# A minibinder against a Yersinia TetR-family protein

The target was a bacterial regulatory protein of the TetR family from Yersinia.

Target sequence: MTKARAIGRPSRGTKALSKTEVLNVALELLDENGEQKVSFRLIAQRLGVTAMAVAHHVGSRSSMFKQLASEIFADMGEPPAGETPSERLHFLLGRYCDVVLAHPNLVRYIFSDPTLFPEQLAKLTELIRSNIAALTVNEQPDMLLNIIVDYTHGFALSVTAGEYDAESQRCSYRQGLDWIIRRIPAPQD

Starting binder: DEIEIAFFRFRFSMNKLKKEKKVLLSLGDDDDDPDTFDHIERYFDYQRNYYFEYFIDKIIILLKEE

Computed backbone of the complex, before any changes:
């Protein structure tokens, strides 16, 4: 029979809370209820810790959402597959479409506050711009970029409205995107 | 003042979106599937409503500060 290890070590840091755990709960709350229902109090309540412990791991609420966006969009700046600029555009926007369908409330929220915009989405935008530029005959490449961005933004907002199922939304988005890409003017002569 | 600036920004954003839609529609031709245009139009309508709601919220916040 052994004595309990009563040379008890002071318990420092109560629960081994990680930043990843905080961000996962923040994402769950965001996906369930939108950004208005994401607070350090609610996150702490789910994790069984204090709101101060949450803040210690992620900083401010704004910093937390920046970190979450950076994680969720981590792959959006990676080089696209595809042999042609048109194929690369479909790859880039199809990959982004999957994230919109998985986390529409996050996408809507970062569009409402430009300070939350992660570097990976800026890289995605430049990849789209360069592939549009490879297709166009100099008509108005920034106008075509803006059209695709605003079209995609409207798609994300329609997903948050919840009027249609996810597969129907994916099909509609891809159909319109294909139409837009096929209409980008090509060089002649 | 701040309210006038906010109103100008709303109008500018709406004019931008209207110009983009006009350019997009000019790329179409008579053979296009009308359902494709309806899908595109619907997404632009969601984007338009977003700019309007965002602008209205900013106006309400500015009026409350006074």
């Amino acid at each position: 029979m052994t004595k309990a290890r009563a040379i008890g070590r002071p318990s420092r840091g109560t629960k081994a809370l990680s930043k990843t755990e905080v961000l996962n709960v923040a994402l769950e709350l965001l996906d369930e209820n939108g950004e208005q229902k994401v607070s350090f109090r609610l996150i702490a309540q789910r994790l069984g810790v204090t709101a101060m412990a949450v803040a210690h791991h992620v900083g401010s609420r704004s910093s937390m959402f920046k970190q979450l966006a950076s994680e969720i969009f981590a792959d959006m700046g990676e080089p696209p597959a595809g042999e042609t600029p048109s194929e690369r555009l479909h790859f880039l926007l199809g990959r982004y479409c999957d994230v919109v369908l998985a986390h529409p409330n996050l996408v809507r929220y970062i569009f409402s506050d430009p300070t939350l915009f992660p570097e990976q989405l800026a890289k995605l935008t430049e990849l789209i711009r360069s592939n549009i530029a490879a297709l166009t005959v100099n008509e108005q490449p920034d106008m075509l970029l803006n059209i695709i961005v605003d079209y995609t933004h409207g798609f994300a907002l329609s997903v948050t409205a919840g009027e249609y199922d996810a597969e129907s939304q994916r099909c509609s988005y891809r159909q319109g995107l294909d139409w837009i890409i096929r209409r980008i003017p090509a060089p002649q002569d | 003042d701040e309210i006038e600036i906010a109103f100008f920004r709303f109008r500018f954003s709406m004019n931008k979106l209207k110009k983009e839609k006009k350019v997009l529609l000019s790329l179409g031709d008579d053979d296009d599937d009308p359902d494709t245009f309806d899908h595109i139009e619907r997404y632009f309508d969601y984007q338009r409503n977003y700019y309007f709601e965002y602008f209205i919220d900013k106006i309400i916040i500015l009026l409350k500060e006074e």

All structures and binding outcomes here were predicted by computation, and none was measured experimentally.

## The second helix and its neighbours

The first variant changed binder Tyr50 to Leu. The tyrosine had hydrogen-bonded to the backbone of target Phe111 and Ser112 and rested against Ser112 and Leu157. Following this mutation, the binder was predicted to bind about as strongly as before. Leucine kept only the Leu157 contact, suggesting that those hydrogen bonds added little. The starting design remained the template, the best design so far, on which each new variant was built.

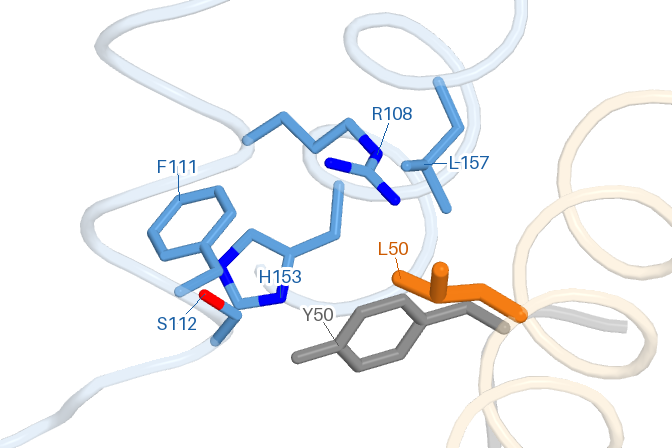
Binder Tyr50 to Leu near target Phe111, Ser112 and Leu157, with the old side chain gray, the new one orange and target residues blue. Dashes in these pictures mark polar contacts in a single prediction; some don't hold up in repeat predictions, and the text doesn't count them.

The next variant combined binder Leu27 to Phe, Phe44 to Leu and Tyr46 to Thr. On the target, Leu27 had touched Arg183, Phe44 had touched Tyr151, and Tyr46 had covered Gly154, Leu157, Ser158 and Ala161. When these mutations went in, predicted affinity fell sharply. No reliable binding arrangement emerged, and this variant alone could not assign the blame.

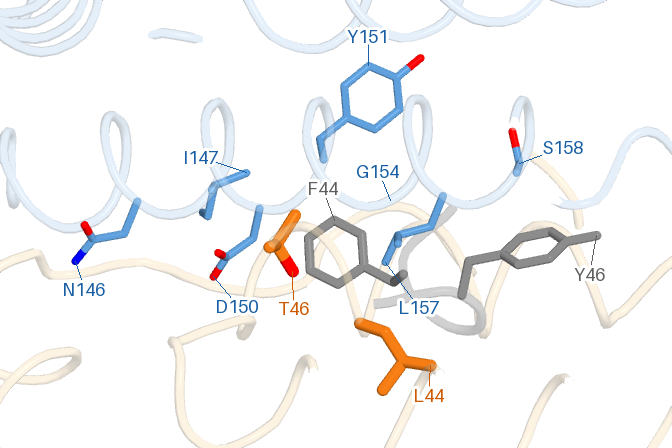
Binder Tyr46 to Thr and Phe44 to Leu, overlaid on the template's pose near target Tyr151, Gly154 and Leu157.

Binder Tyr46 to Leu was then joined by Lys19 to Pro and Arg42 to Ile. Lys19 had only grazed target Met143, and Arg42 had brushed target Tyr164, Gln169 and Ser172. In the predictions, this mutant looked like a large step backward. Its placement was uncertain; proline may have disrupted the first helix, or the aromatic ring may have been missed.

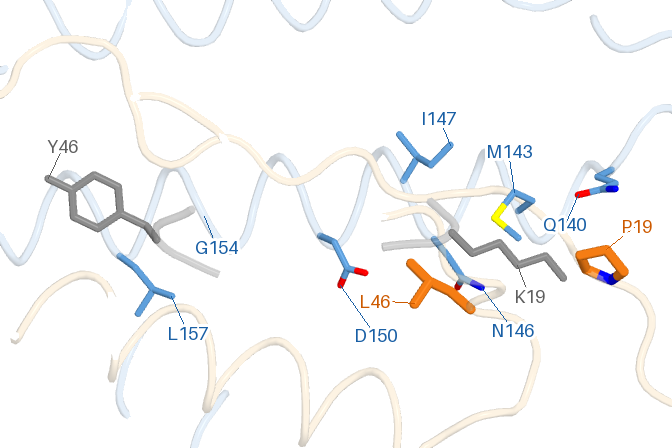
Binder Tyr46 to Leu and Lys19 to Pro, overlaid on the template's pose near target Met143, Asp150 and Leu157.

Binder His39, which leaned on target Ser172, was changed to Arg. Against the template, this was predicted to leave binding essentially unchanged, and it was not kept. Arginine added a hydrogen bond to Ser172, but bonds to target Gln175 and Gln169 disappeared elsewhere, perhaps cancelling the gain.

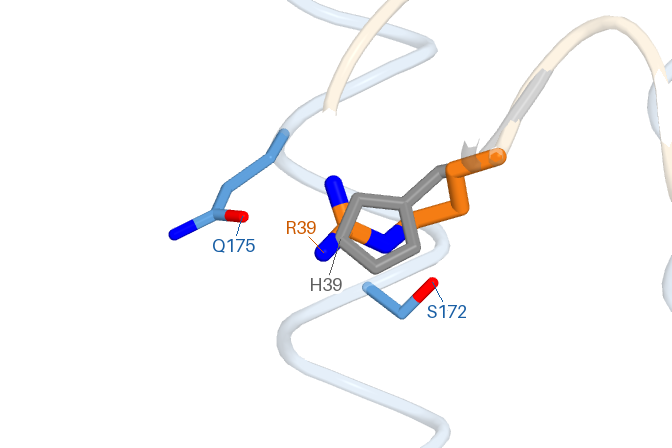
Binder His39 to Arg beside target Ser172 and Gln175.

## The first helix

Binder Glu20 to Met replaced a side chain lying against target Met143, Asn146, Ile147 and the similarly charged Asp150. Following the mutation, the binder was predicted to bind far more weakly. It could no longer be placed with confidence. Removing a charge repulsion might have been expected to help, so the contacts did not explain this result.

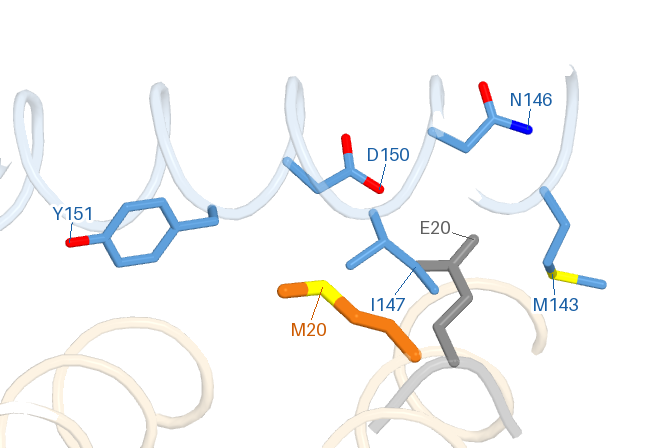
Binder Glu20 to Met near target Met143, Asn146, Ile147 and Asp150.

Binder Leu27 to Phe was next tried alone. The leucine had nestled against target Arg183 and hydrogen-bonded to it through its own backbone. With phenylalanine in place, modelled affinity fell steeply. No dependable complex emerged, possibly because the rigid ring did not fit. This mutation could by itself have accounted for the earlier loss in the triple mutant containing it.

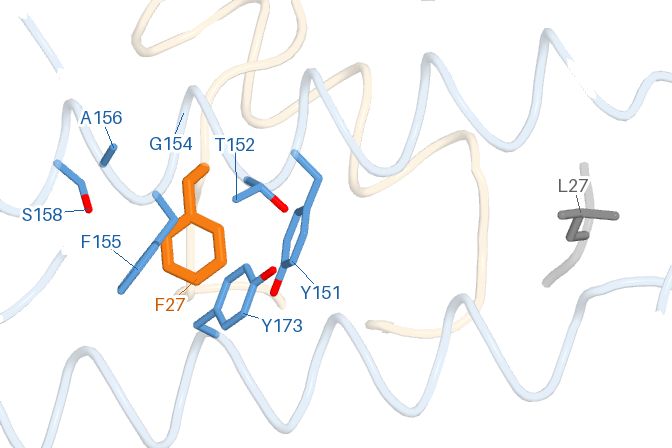
Binder Leu27 to Phe, overlaid on the template's pose, with target Tyr151, Phe155 and Tyr173.

## Around target His153, Leu157 and Phe111

Binder Gln47 to Leu replaced an amide that hydrogen-bonded to target Asp150 and His153. Against the template, this was predicted to make a far better binder, and it became the new template. Leucine lay against Asp150, His153 and Leu157, while binder Phe44 also reached Asp150. Burying a polar group costs it its bonds to water, so nonpolar packing probably suited this spot better.

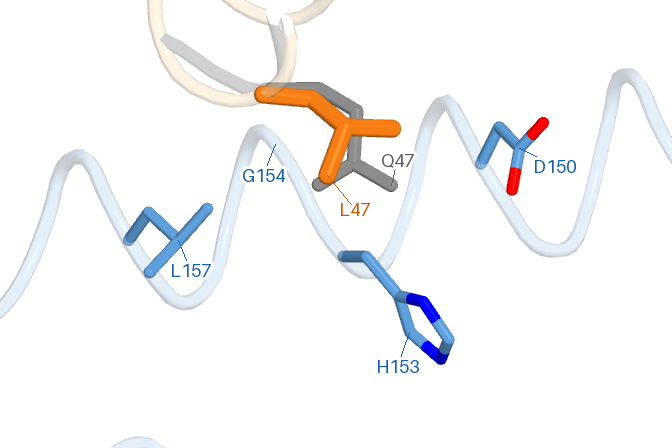
Binder Gln47 to Leu among target Asp150, His153 and Leu157.

Binder Lys18 to Asn, Tyr43 to His and Tyr51 to Phe came together. Lys18 had no lasting contact, Tyr43 had spread across target Tyr151, Gly154, Phe155, Ser158, Ser172 and Tyr173, and Tyr51 had skimmed target Asp150. The mutant looked like an improvement in predicted binding, and all three mutations entered the template. His43 kept Tyr151, Gly154 and Phe155, and Phe51 settled on target Phe111. Binder Arg9 now hydrogen-bonded to the Phe111 backbone and touched target Pro114. This new patch may have supplied the gain, although no mutation was isolated.

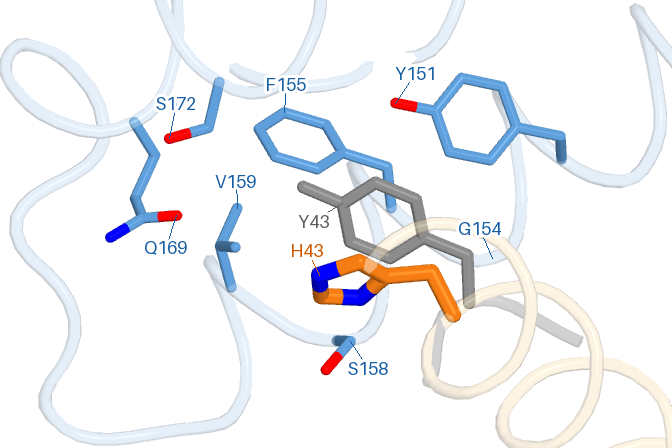
Binder Tyr43 to His near target Tyr151, Gly154 and Phe155.

Binder Phe51, now against target Phe111, was changed to Lys. Following this mutation, computed binding was much weaker. Lysine found no stable partner, and binder Arg9 lost its hold too. The aromatic contact probably secured this edge of the interface in a way that a flexible, charged side chain could not.

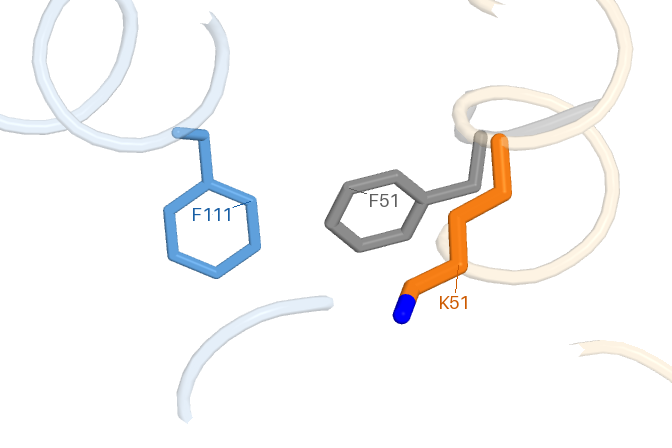
Binder Phe51 to Lys beside target Phe111.

Binder Tyr46 to Thr was then made alone, at a position covering target Leu157 and Ser158. When threonine went in, predicted affinity dropped greatly. It still touched both residues and added target Gly154, but the contacts of binder Arg9 vanished. A small, beta-branched residue likely buried less surface and supported the helix less well, despite its similar neighbours.

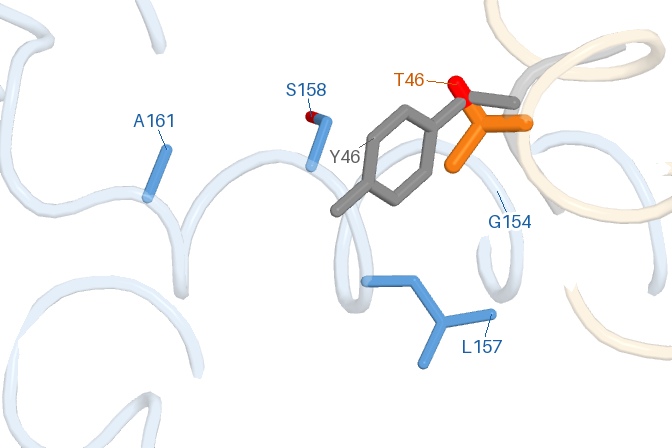
Binder Tyr46 to Thr near target Gly154, Leu157 and Ser158.

## The target's Trp179 patch and the periphery

Another variant combined binder Ile5 to Glu, Gly28 to Ala and Thr36 to Met. Ile5 had no regular partner, Gly28 had just reached target Trp179, and Thr36 had rested on it. This mutant looked like a step backward in the predictions. Ala28 and Met36 both met Trp179, and Met36 added target Gln175, but binder Leu27 lost its Trp179 contact and its bond to target Arg183. The new packing may simply have displaced the old.

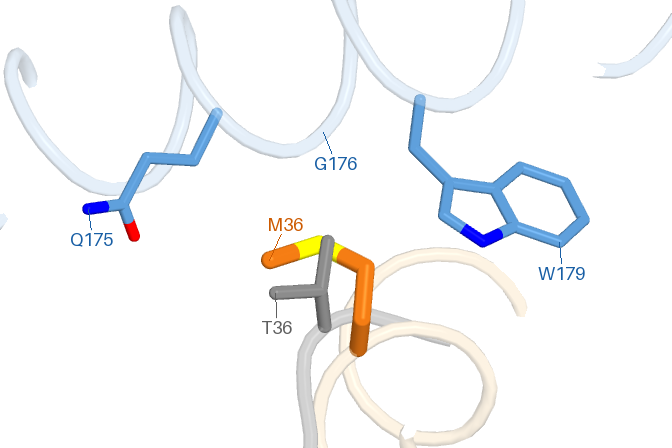
Binder Thr36 to Met near target Gln175 and Trp179.

Binder Arg9 to Glu and Thr36 to Glu were combined with Tyr46 to Thr. On the target, Arg9 had held Phe111 and Pro114, Thr36 had met Trp179, and Tyr46 had covered Leu157 and Ser158. Against the template, the result was predicted to be a poorer binder. Glu9 disengaged, while Glu36 and Thr46 kept their positions' partners. The loss was milder than with Thr46 alone, for reasons the contacts left unclear.

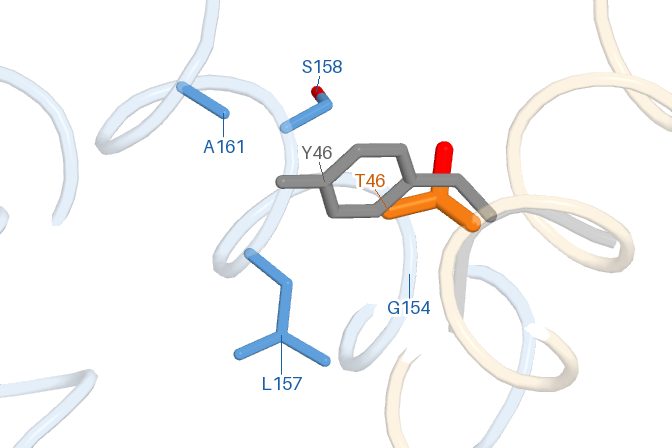
Binder Tyr46 to Thr with target Gly154, Leu157, Ser158 and Ala161.

Binder Glu65 to Ala altered a residue with no persistent target contact. Following the mutation, the binder was expected to bind about as strongly as before, and the template stayed. Alanine likewise found no partner, consistent with a position outside the interface.

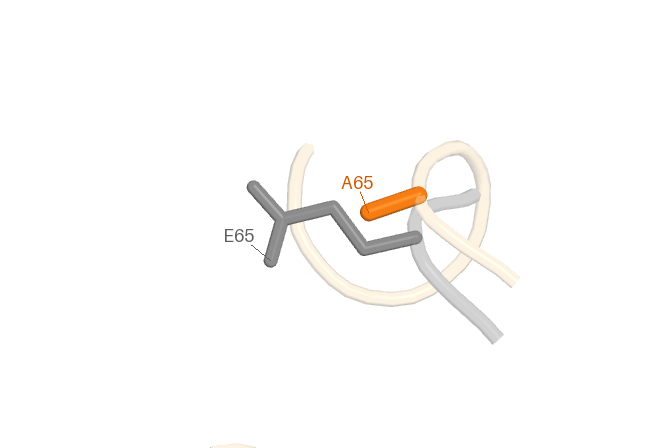
Binder Glu65 to Ala, with no target residue close enough to draw.

Binder Leu27 to Met, Phe37 to Leu and Tyr50 to Phe followed. Leu27 had touched target Trp179 and Arg183, Phe37 had shared Trp179, and Tyr50 had by now moved onto target Arg108. With these mutations in the binder, modelled affinity fell. Those packing partners remained, Met27 added target Leu144, and Phe50 added target Phe111, yet binder Arg9 let go. That change, or the loss of an aromatic ring beside Trp179, may have outweighed the additions.

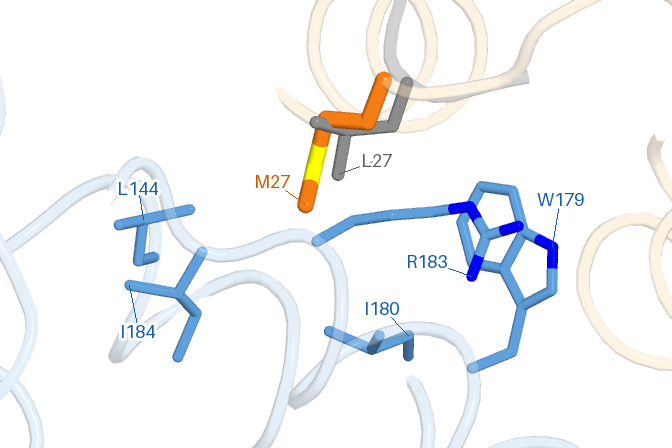
Binder Leu27 to Met near target Leu144, Trp179 and Arg183.

## Around target Tyr151

Binder His39 to Lys replaced a ring that, in this template, hydrogen-bonded to target Tyr151 and the Ser172 backbone and lay against Phe155. The mutant looked like a setback for predicted binding. Lysine traded all of this for a hydrogen bond to target Gln175. Arginine had been tolerated earlier, plausibly because His39 did less while binder position 43 was still tyrosine.

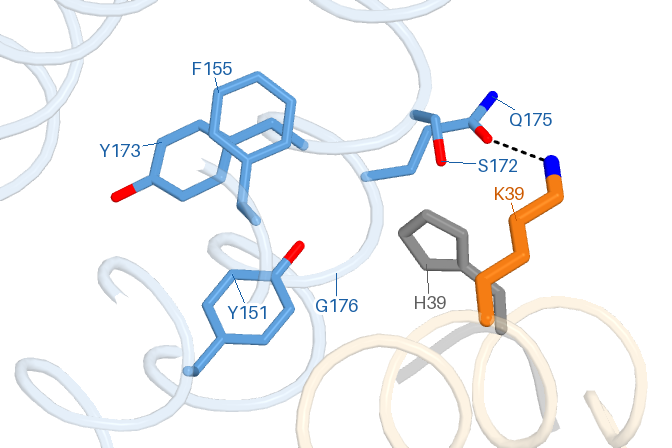
Binder His39 to Lys near target Tyr151, Phe155, Ser172 and Gln175.

Binder Ile40 to Thr changed a side chain seated among target Tyr151, Gly176, Trp179 and Ile180. Against the template, this was predicted to leave a far poorer binder. No trustworthy placement was found. The smaller threonine probably underfilled this hydrophobic site and brought an unsatisfied hydroxyl into it.

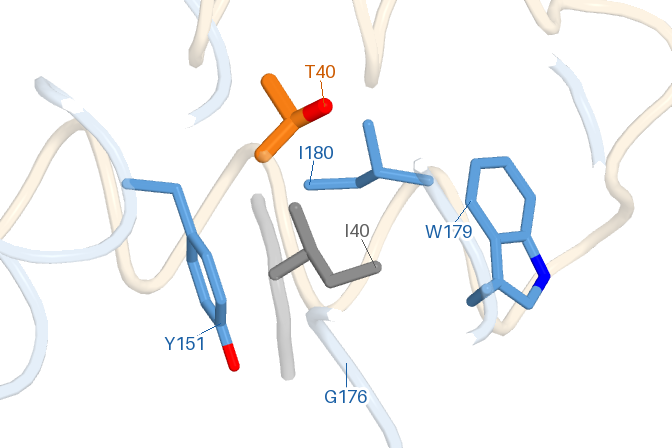
Binder Ile40 to Thr, overlaid on the template's pose among target Tyr151, Gly176, Trp179 and Ile180.

## The whole interface

The best design carried Lys18 to Asn, Tyr43 to His, Gln47 to Leu and Tyr51 to Phe. Its interface was confidently modelled, and it was predicted to bind far better than the starting design.

Final binder: DEIEIAFFRFRFSMNKLNKEKKVLLSLGDDDDDPDTFDHIERHFDYLRNYFFEYFIDKIIILLKEE

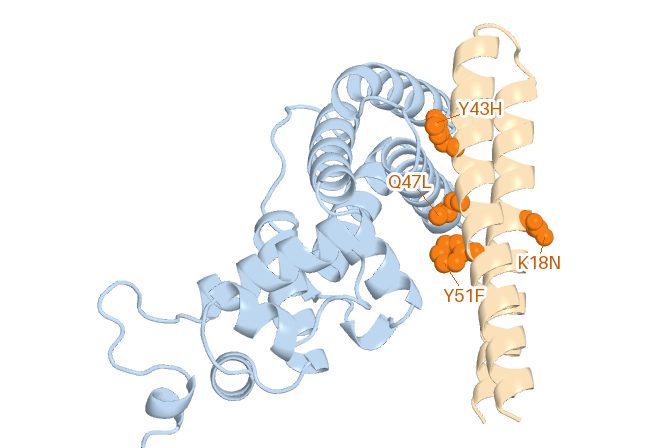
The final complex, with the target pale blue, the binder pale orange and side chains that differ from the start as orange spheres.

The predictions favored a largely nonpolar face on the binder's second helix: Ile40 between target Tyr151 and Trp179, Leu47 against target Asp150 and His153, Tyr46 over target Leu157 and Ser158, and Phe51 on target Phe111. With His43 present in the binder, they preferred histidine to lysine at position 39. On the first helix, they favored keeping Glu20 and Leu27. The contacts of binder Arg9 often disappeared in poorer variants, although that residue was never mutated alone.

The single changes to avoid, by these predictions, were threonine at binder position 40 or 46, lysine at 39 or 51, methionine at 20 and phenylalanine at 27. Position 65 tolerated alanine, and position 50 tolerated leucine in the starting design. Overall, the predictions favored well-fitted hydrophobic and aromatic side chains over merely adding contacts or hydrogen bonds.